# Minibinder variants against a bacterial polymerase nucleotidyl transferase domain-containing protein

The target is a polymerase nucleotidyl transferase domain-containing protein from bacteria.

Target sequence: MDKQLLLNKIKQAVQVIEPQAQIFLYGSRARNDAQPDSDWDILVLVDGITNPTRTSQIRRQIYEIEWETEEVICTIVRSKNQWEHPLLKTTPFWQSVNKEAIML

Starting binder: SRELFLRRQSRLVRKAERLLRMGRKAGKASEEVARQIEEQVERARKEGLENMEEAARRIEVLLGKITEEAGQQFKSLFGFALEKMQ

Predicted starting complex, target first:
Amino acid sequence: MDKQLLLNKIKQAVQVIEPQAQIFLYGSRARNDAQPDSDWDILVLVDGITNPTRTSQIRRQIYEIEWETEEVICTIVRSKNQWEHPLLKTTPFWQSVNKEAIML
Amino acid sequence: SRELFLRRQSRLVRKAERLLRMGRKAGKASEEVARQIEEQVERARKEGLENMEEAARRIEVLLGKITEEAGQQFKSLFGFALEKMQ
């Protein structure tokens, strides 16, 4: 599937559930060094406190896209406050994502 | 049909592999648990259709040993896939 078409589907699906979410692509697809069968790595940042209900609603929308497109979309859902926590910013994961992420 | 079942199998296998990778990056997947998941994923890929539900249950249990969230995500995806095939 076309990269921009897929990313637009992801953005729309998430924003139906969470209109204020910030959505980022990271990983090999953001770096443009992906293989054809590479996963799609998505970070969703939401206002307030995350909980299982919010996370499940978002992931259900992503499952629909995975079903329709046969892509694998790996989604991390975090609150904006959790993502901005100073201790998290010291981790290689946070630093890698911050360096390469593309806002949808 | 057979095509729809193979698509379901492929999605479940790929998701299990992804959840294992995430657990390894977080330092939460022991080598033994990771090896067992890889064995079940390979069996599911190789043997395919005949044992998919049993393989999915074994993978769910193993992913739950990494984190409860990983097990629940896989369980939910399997349930979603079954809904789509009915």
């Amino acid at each position: 599937m076309d990269k921009q078409l897929l990313l637009n589907k992801i953005k729309q699906a998430v924003q139906v559930i969470e209109p204020q979410a910030q959505i980022f692509l990271y990983g090999s697809r953001a770096r443009n060094d992906a293989q054809p069968d590479s996963d799609w790595d998505i970070l969703v940042l939401v206002d307030g406190i995350t909980n299982p209900t919010r996370t499940s609603q978002i992931r259900r929308q992503i499952y629909e896209i995975e079903w329709e497109t046969e892509e694998v979309i790996c989604t991390i859902v975090r609150s904006k406050n959790q993502w901005e926590h100073p201790l998290l910013k010291t981790t290689p994961f946070w630093q890698s994502v911050n360096k390469e992420a593309i806002m949808l | 049909s057979r095509e729809l079942f193979l698509r379901r199998q492929s999605r479940l296998v790929r998701k299990a592999e992804r959840l294992l990778r995430m657990g390894r990056k977080a330092g939460k997947a022991s080598e033994e648990v990771a090896r067992q998941i890889e064995e079940q994923v390979e069996r599911a890929r190789k043997e395919g259709l005949e044992n998919m539900e049993e393989a999915a249950r074994r993978i769910e249990v193993l992913l739950g040993k990494i984190t409860e969230e990983a097990g629940q995500q896989f369980k939910s995806l399997f349930g979603f896939a079954l809904e789509k095939m009915q």

Every structure here, and every gain, loss or lack of change, is computed rather than measured.

## Mutant 1: R18K

Binder R18, on helix 1, forms salt bridges with target D39 and D41 and rests against target C74. With lysine in its place, predicted affinity is about the same. K18 keeps these partners, suggesting that either positive side chain can serve the acidic pair. The starting design remains the parent, the best design so far.

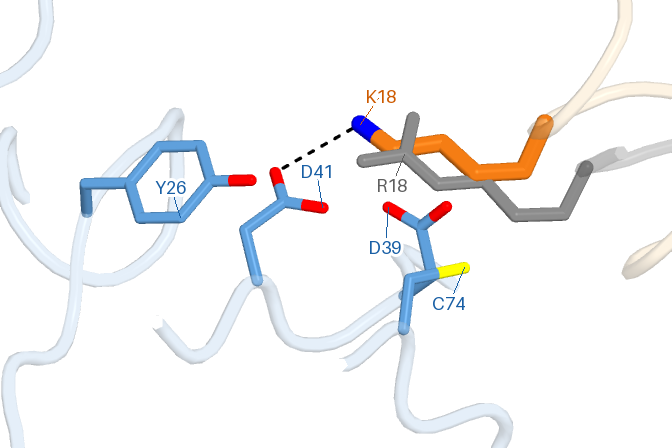
R18K beside target D39, D41 and C74, with the old side chain gray, the new one orange and target residues blue. Each close-up shows one of several predicted models, with close polar atoms joined by dashes; the discussion ignores those that don't recur across predictions.

## Mutant 2: R18E

This edit reverses the charge of the same arginine, which pairs with target D39 and D41. The mutant comes out behind in the prediction and is dropped. It has no reliably modelled binding pose, so repulsion from the aspartates is only a plausible explanation.

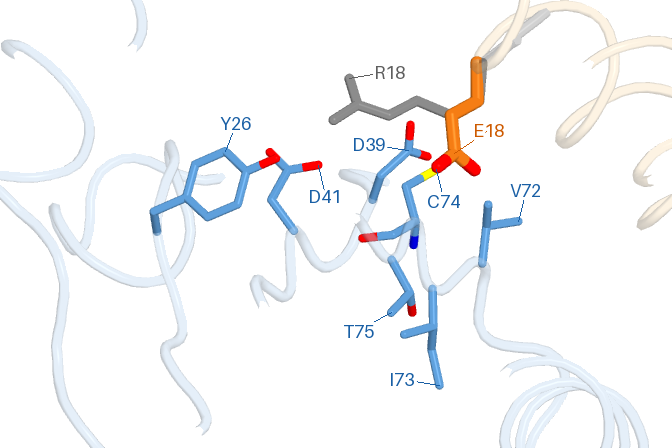
R18E overlaid on the parent's pose, near target D39, D41 and C74.

## Mutant 3: S76E

Binder S76, on helix 4, only grazes target Y63. Predicted affinity rises with glutamate. E76 forms a salt bridge with target R59 and lies against target S56 and Y63, hydrogen bonding to both. Its added reach and negative charge probably engage a patch that serine leaves unused. This mutant becomes the parent.

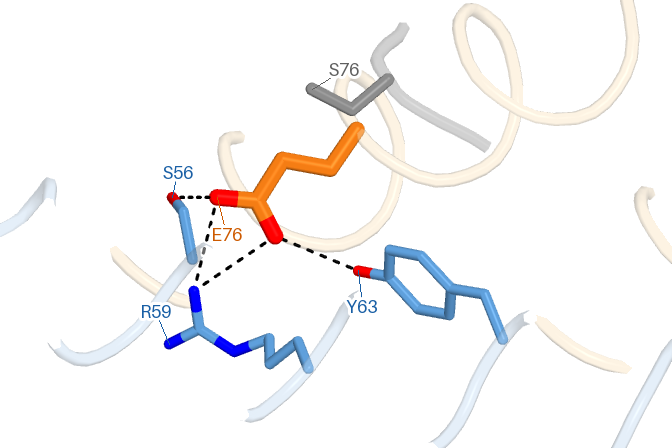
S76E with target S56, R59 and Y63.

## Mutant 4: R21I

On helix 1, binder R21 makes a salt bridge with target D39. Isoleucine leaves the modelled interaction about as strong as before. I21 has no lasting target contact, while binder L4 now meets target W67 and binder R11 hydrogen bonds to the backbone of target E70. The bridge may be dispensable, or these gains may offset it. The parent stays.

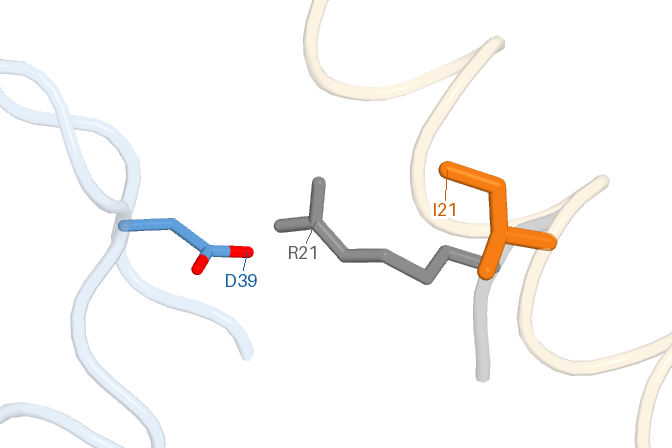
R21I near target D39.

## Mutant 5: M22S

Binder M22, also on helix 1, lies against target I76. The serine mutant comes out level in the prediction and is not kept. S22 loses steady contact with the target. Elsewhere, binder R7 and R18 gain contacts with target W67 and V72 respectively, while binder R14 loses its links to target D37 and D39. The methionine's packing appears to matter little, though these shifts could mask its contribution.

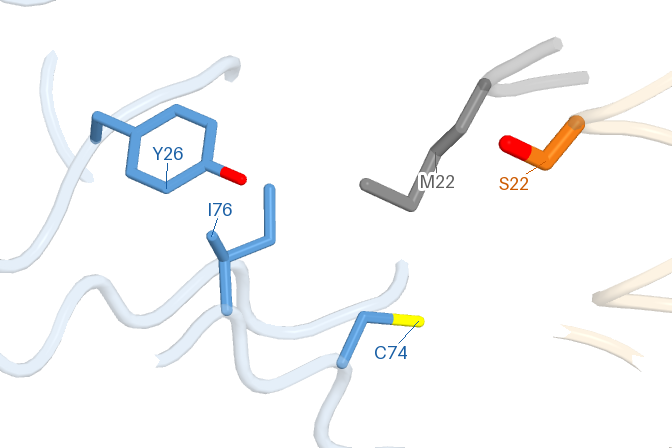
M22S near target Y26, C74 and I76.

## Mutant 6: Q73D

Binder Q73, on helix 4, rests on target R59, and its backbone hydrogen bonds to target Y63. Aspartate is predicted to stabilize the complex. D73 retains those contacts and adds a salt bridge to that arginine and a side-chain hydrogen bond to that tyrosine. These likely outweigh binder E76's loss of packing with target S56 and of its hydrogen bond to target Y63. The edit is carried forward.

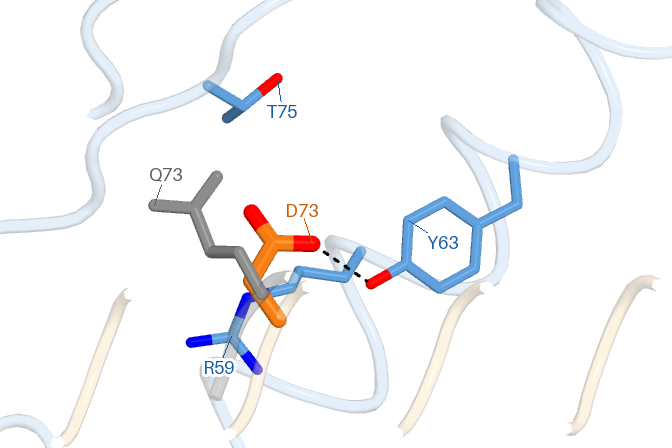
Q73D with target R59, Y63 and T75.

## Mutant 7: F80L

The ring of binder F80, on helix 4, sits among target R60, Y63, E64 and W67. With leucine, predicted affinity falls sharply. L80 no longer reaches target R60, and binder E76 loses its salt bridge to target R59. A smaller, nonaromatic side chain probably cannot cover this broad surface. The parent keeps F80.

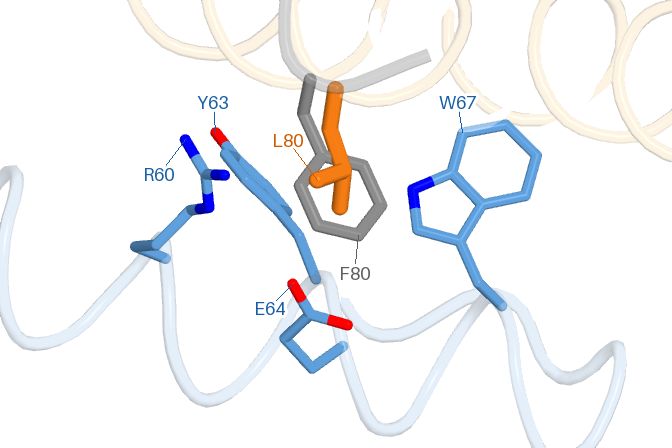
F80L among target R60, Y63, E64 and W67.

## Mutant 8: D73F

Phenylalanine replaces binder D73, which pairs with target R59 and hydrogen bonds to target Y63. The modelled interaction gets much weaker. F73 touches both residues but makes none of the polar bonds, although binder E76 regains its hydrogen bond to target Y63. Packing alone seems a poor substitute for charge pairing here, and D73 stays.

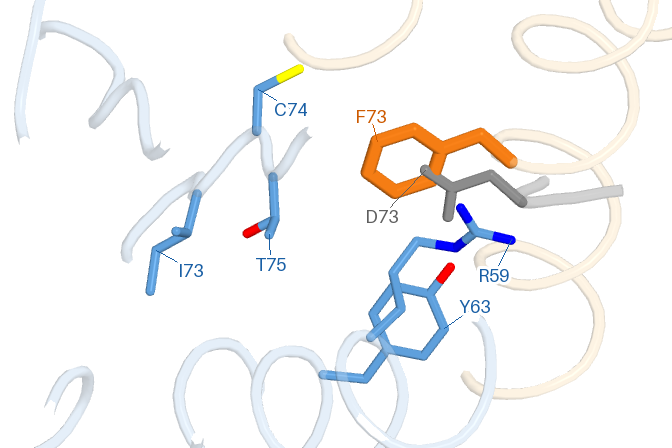
D73F beside target R59 and Y63.

## Mutant 9: R11M

In the parent, binder R11 on helix 1 leans against target W67 and E70. The methionine mutant comes out far ahead in the prediction. M11 nestles against target Y63, E66 and W67, while binder R7 gains packing with target E70 and binder E76 with target S56. A flexible nonpolar chain likely suits the aromatic rings better than a charged group that forms no salt bridge. This is the new parent.

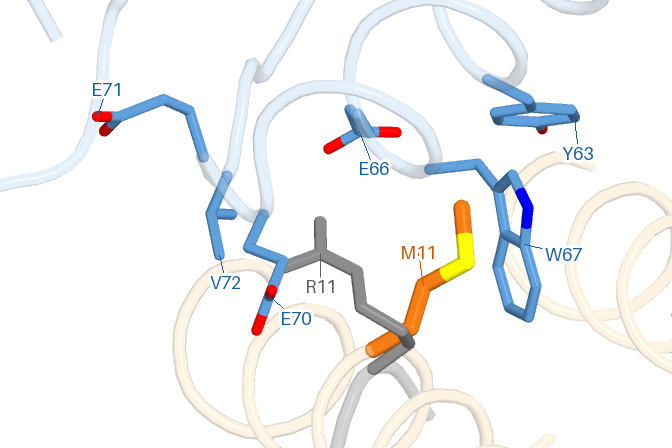
R11M with target Y63, E66, W67 and E70.

## Mutant 10: K84G

Near the end of helix 4, binder K84 forms a salt bridge with target E64 and lies along target W67. Glycine is predicted to destabilize the complex greatly. Both contacts vanish, binder L4 and R7 stop packing against target W67, and binder M11 leaves target Y63. Besides removing the side chain, glycine may loosen the helix. The edit is discarded.

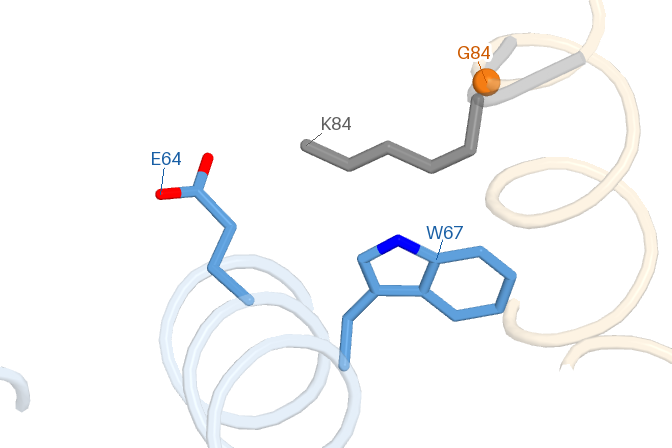
K84G near target E64 and W67.

## Mutant 11: R21K

Binder R21, still paired with target D39, becomes lysine. Predicted affinity holds roughly steady, although K21 makes no persistent target contact. Together with R21I, this suggests that the bridge contributes little. The parent retains arginine.

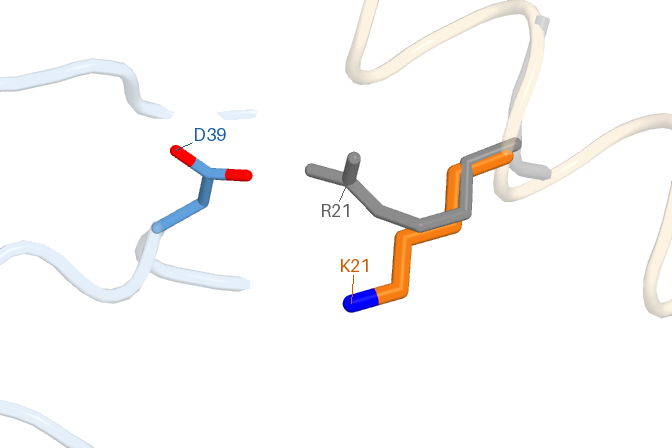
R21K near target D39.

## Mutant 12: F80L

Leucine again replaces binder F80, which contacts target R60, Y63, E64 and W67, now in a parent carrying M11. The mutant lands far behind in the prediction and is dropped. This time L80 holds target R60 and Y63 but misses E64 and W67. In both backgrounds, leucine appears to span only part of the site.

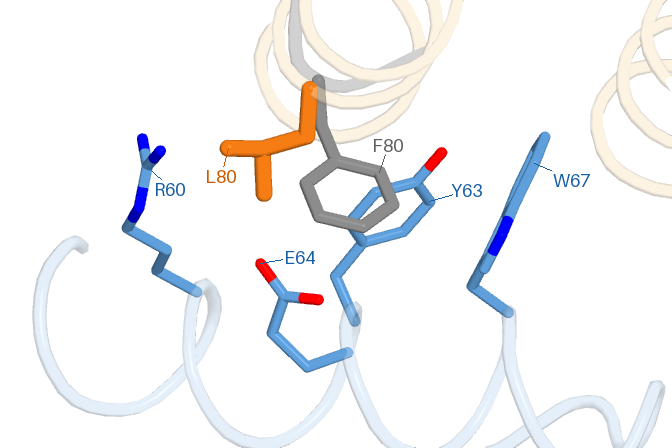
F80L with target R60, Y63, E64 and W67.

## Mutant 13: E69K

Binder E69, on helix 4, forms a salt bridge with target R78 in the parent. Reversing its charge makes the modelled interaction much weaker. K69 loses the bridge and sits close to target R59, where like charges probably repel. Other contacts also go, including binder M22 with target C74 and the hydrogen bond from binder D73's backbone to target Y63. The parent is unchanged.

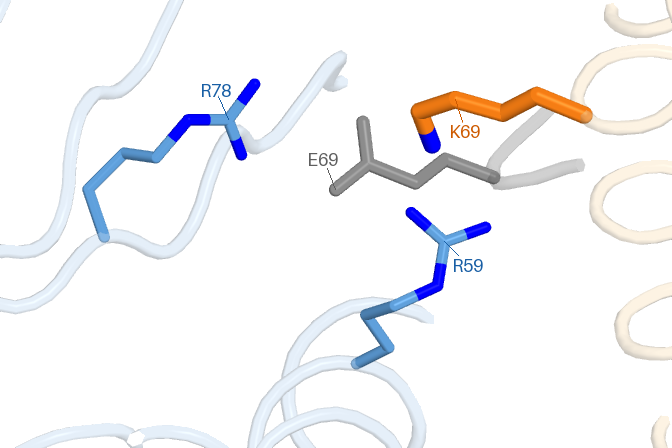
E69K with target R59 and R78.

## Mutant 14: E76D

Binder E76 hydrogen bonds to target S56, pairs with target R59 and touches target Y63. Shortening it to aspartate has little effect on predicted affinity. D76 keeps all these partners, so the carboxylate seems to matter more than chain length. Glutamate stays in the parent.

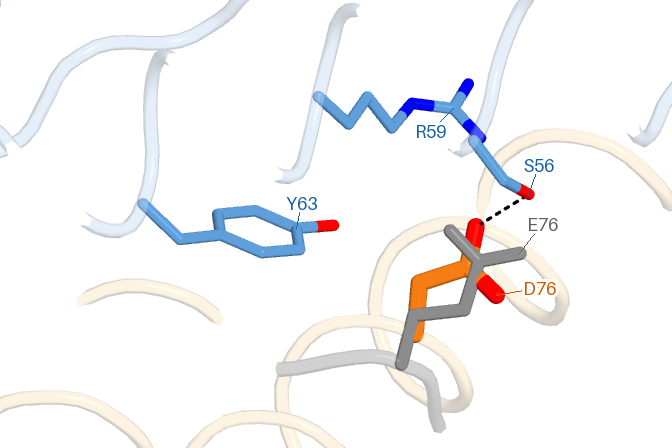
E76D with target S56, R59 and Y63.

## Mutant 15: F80V

Valine replaces binder F80 in its site among target R60, Y63, E64 and W67. Predicted affinity falls steeply. V80 reaches only target Y63, binder M11 loses that tyrosine, and binder E76 loses its bridge to target R59. As with leucine, too little side chain is the likely cause, and valine also tends to suit helices poorly. F80 is retained.

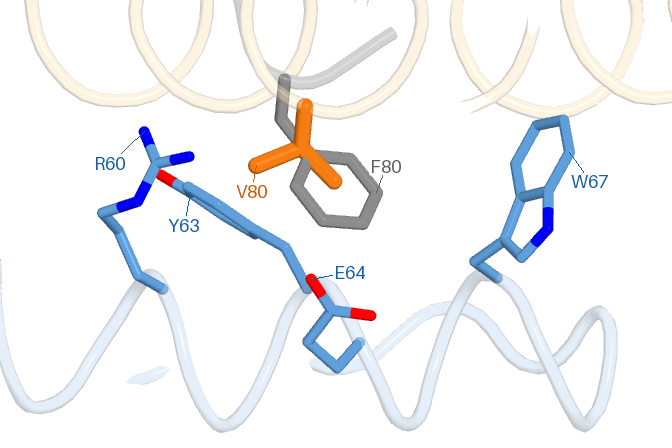
F80V among target R60, Y63, E64 and W67.

## Mutant 16: R18K

In the current parent, binder R18 bridges to target D39 and D41 and rests against target V72 and C74. With lysine, the modelled interaction gets stronger, and the mutant becomes the parent. K18 makes the same contacts, so they explain neither the gain nor why this edit is neutral in the starting design.

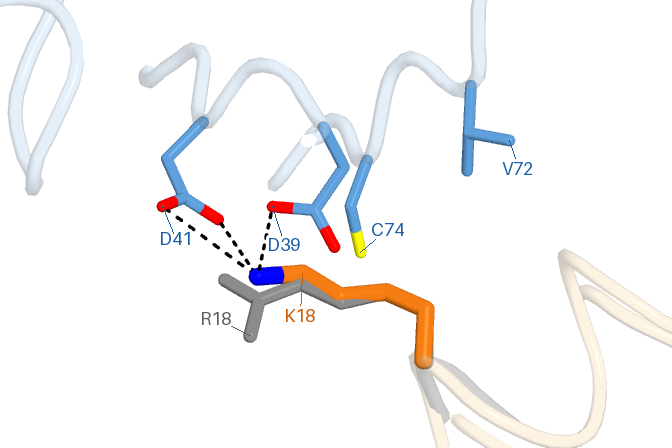
R18K with target D39, D41, V72 and C74.

## Mutant 17: E60V

Binder E60 lies on helix 3 and has no stable contact with the target. Valine is predicted to leave the complex about as stable as before. V60 also finds no partner, probably because the position is outside the interface. The edit is not kept.

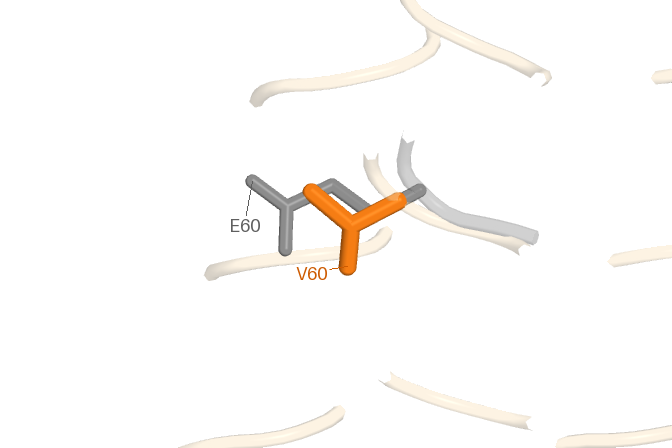
E60V, with no target residue near enough to draw.

## Mutant 18: N51G

Binder N51, also on helix 3, makes no lasting target contact. The glycine mutant roughly ties with the parent in the prediction. G51 likewise stays clear of the target, which may be why glycine is tolerated here but not at binder position 84. The parent stands.

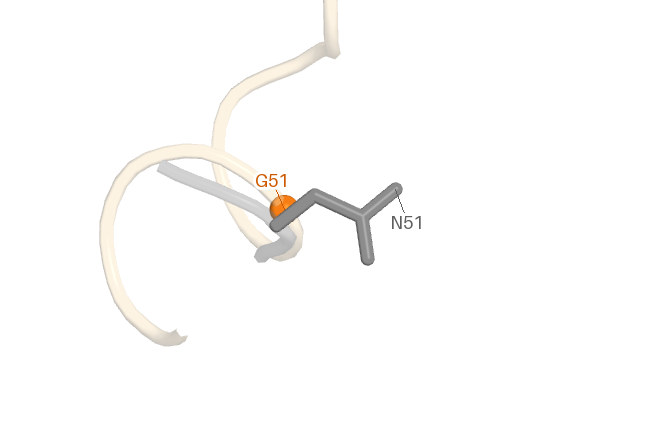
N51G, with no target residue close enough to show.

## The final design

The best design carries S76E, Q73D, R11M and R18K. It comes out far ahead of the start in the prediction, with a confidently modelled interface.

Final binder: SRELFLRRQSMLVRKAEKLLRMGRKAGKASEEVARQIEEQVERARKEGLENMEEAARRIEVLLGKITEEAGQDFKELFGFALEKMQ

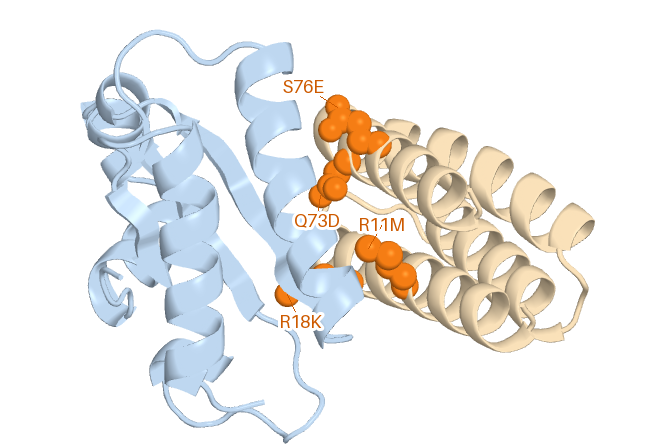
The whole final complex, with the target pale blue, the binder pale orange and side chains that differ from the start as orange spheres.

## What this target wants from a binder

The predictions favor nonpolar packing around target Y63 and W67, supplied by binder helices 1 and 4. They prefer methionine to arginine at binder position 11, and phenylalanine to leucine or valine at 80.

Around that patch, they favor complementary charges. Acidic side chains at binder positions 69, 73 and 76 suit the region of target R59 and R78, with either acid serving at 76. Binder position 18 calls for a positive charge facing target D39 and D41, with lysine matching or beating arginine depending on the background. Lysine at binder position 84 serves both target E64 and W67.

The predictions argue against shrinking binder F80, reversing the charge at 18 or 69, or placing phenylalanine at 73 or glycine at 84. Binder positions 21, 22, 51 and 60 tolerate the edits tried, with no predicted gain.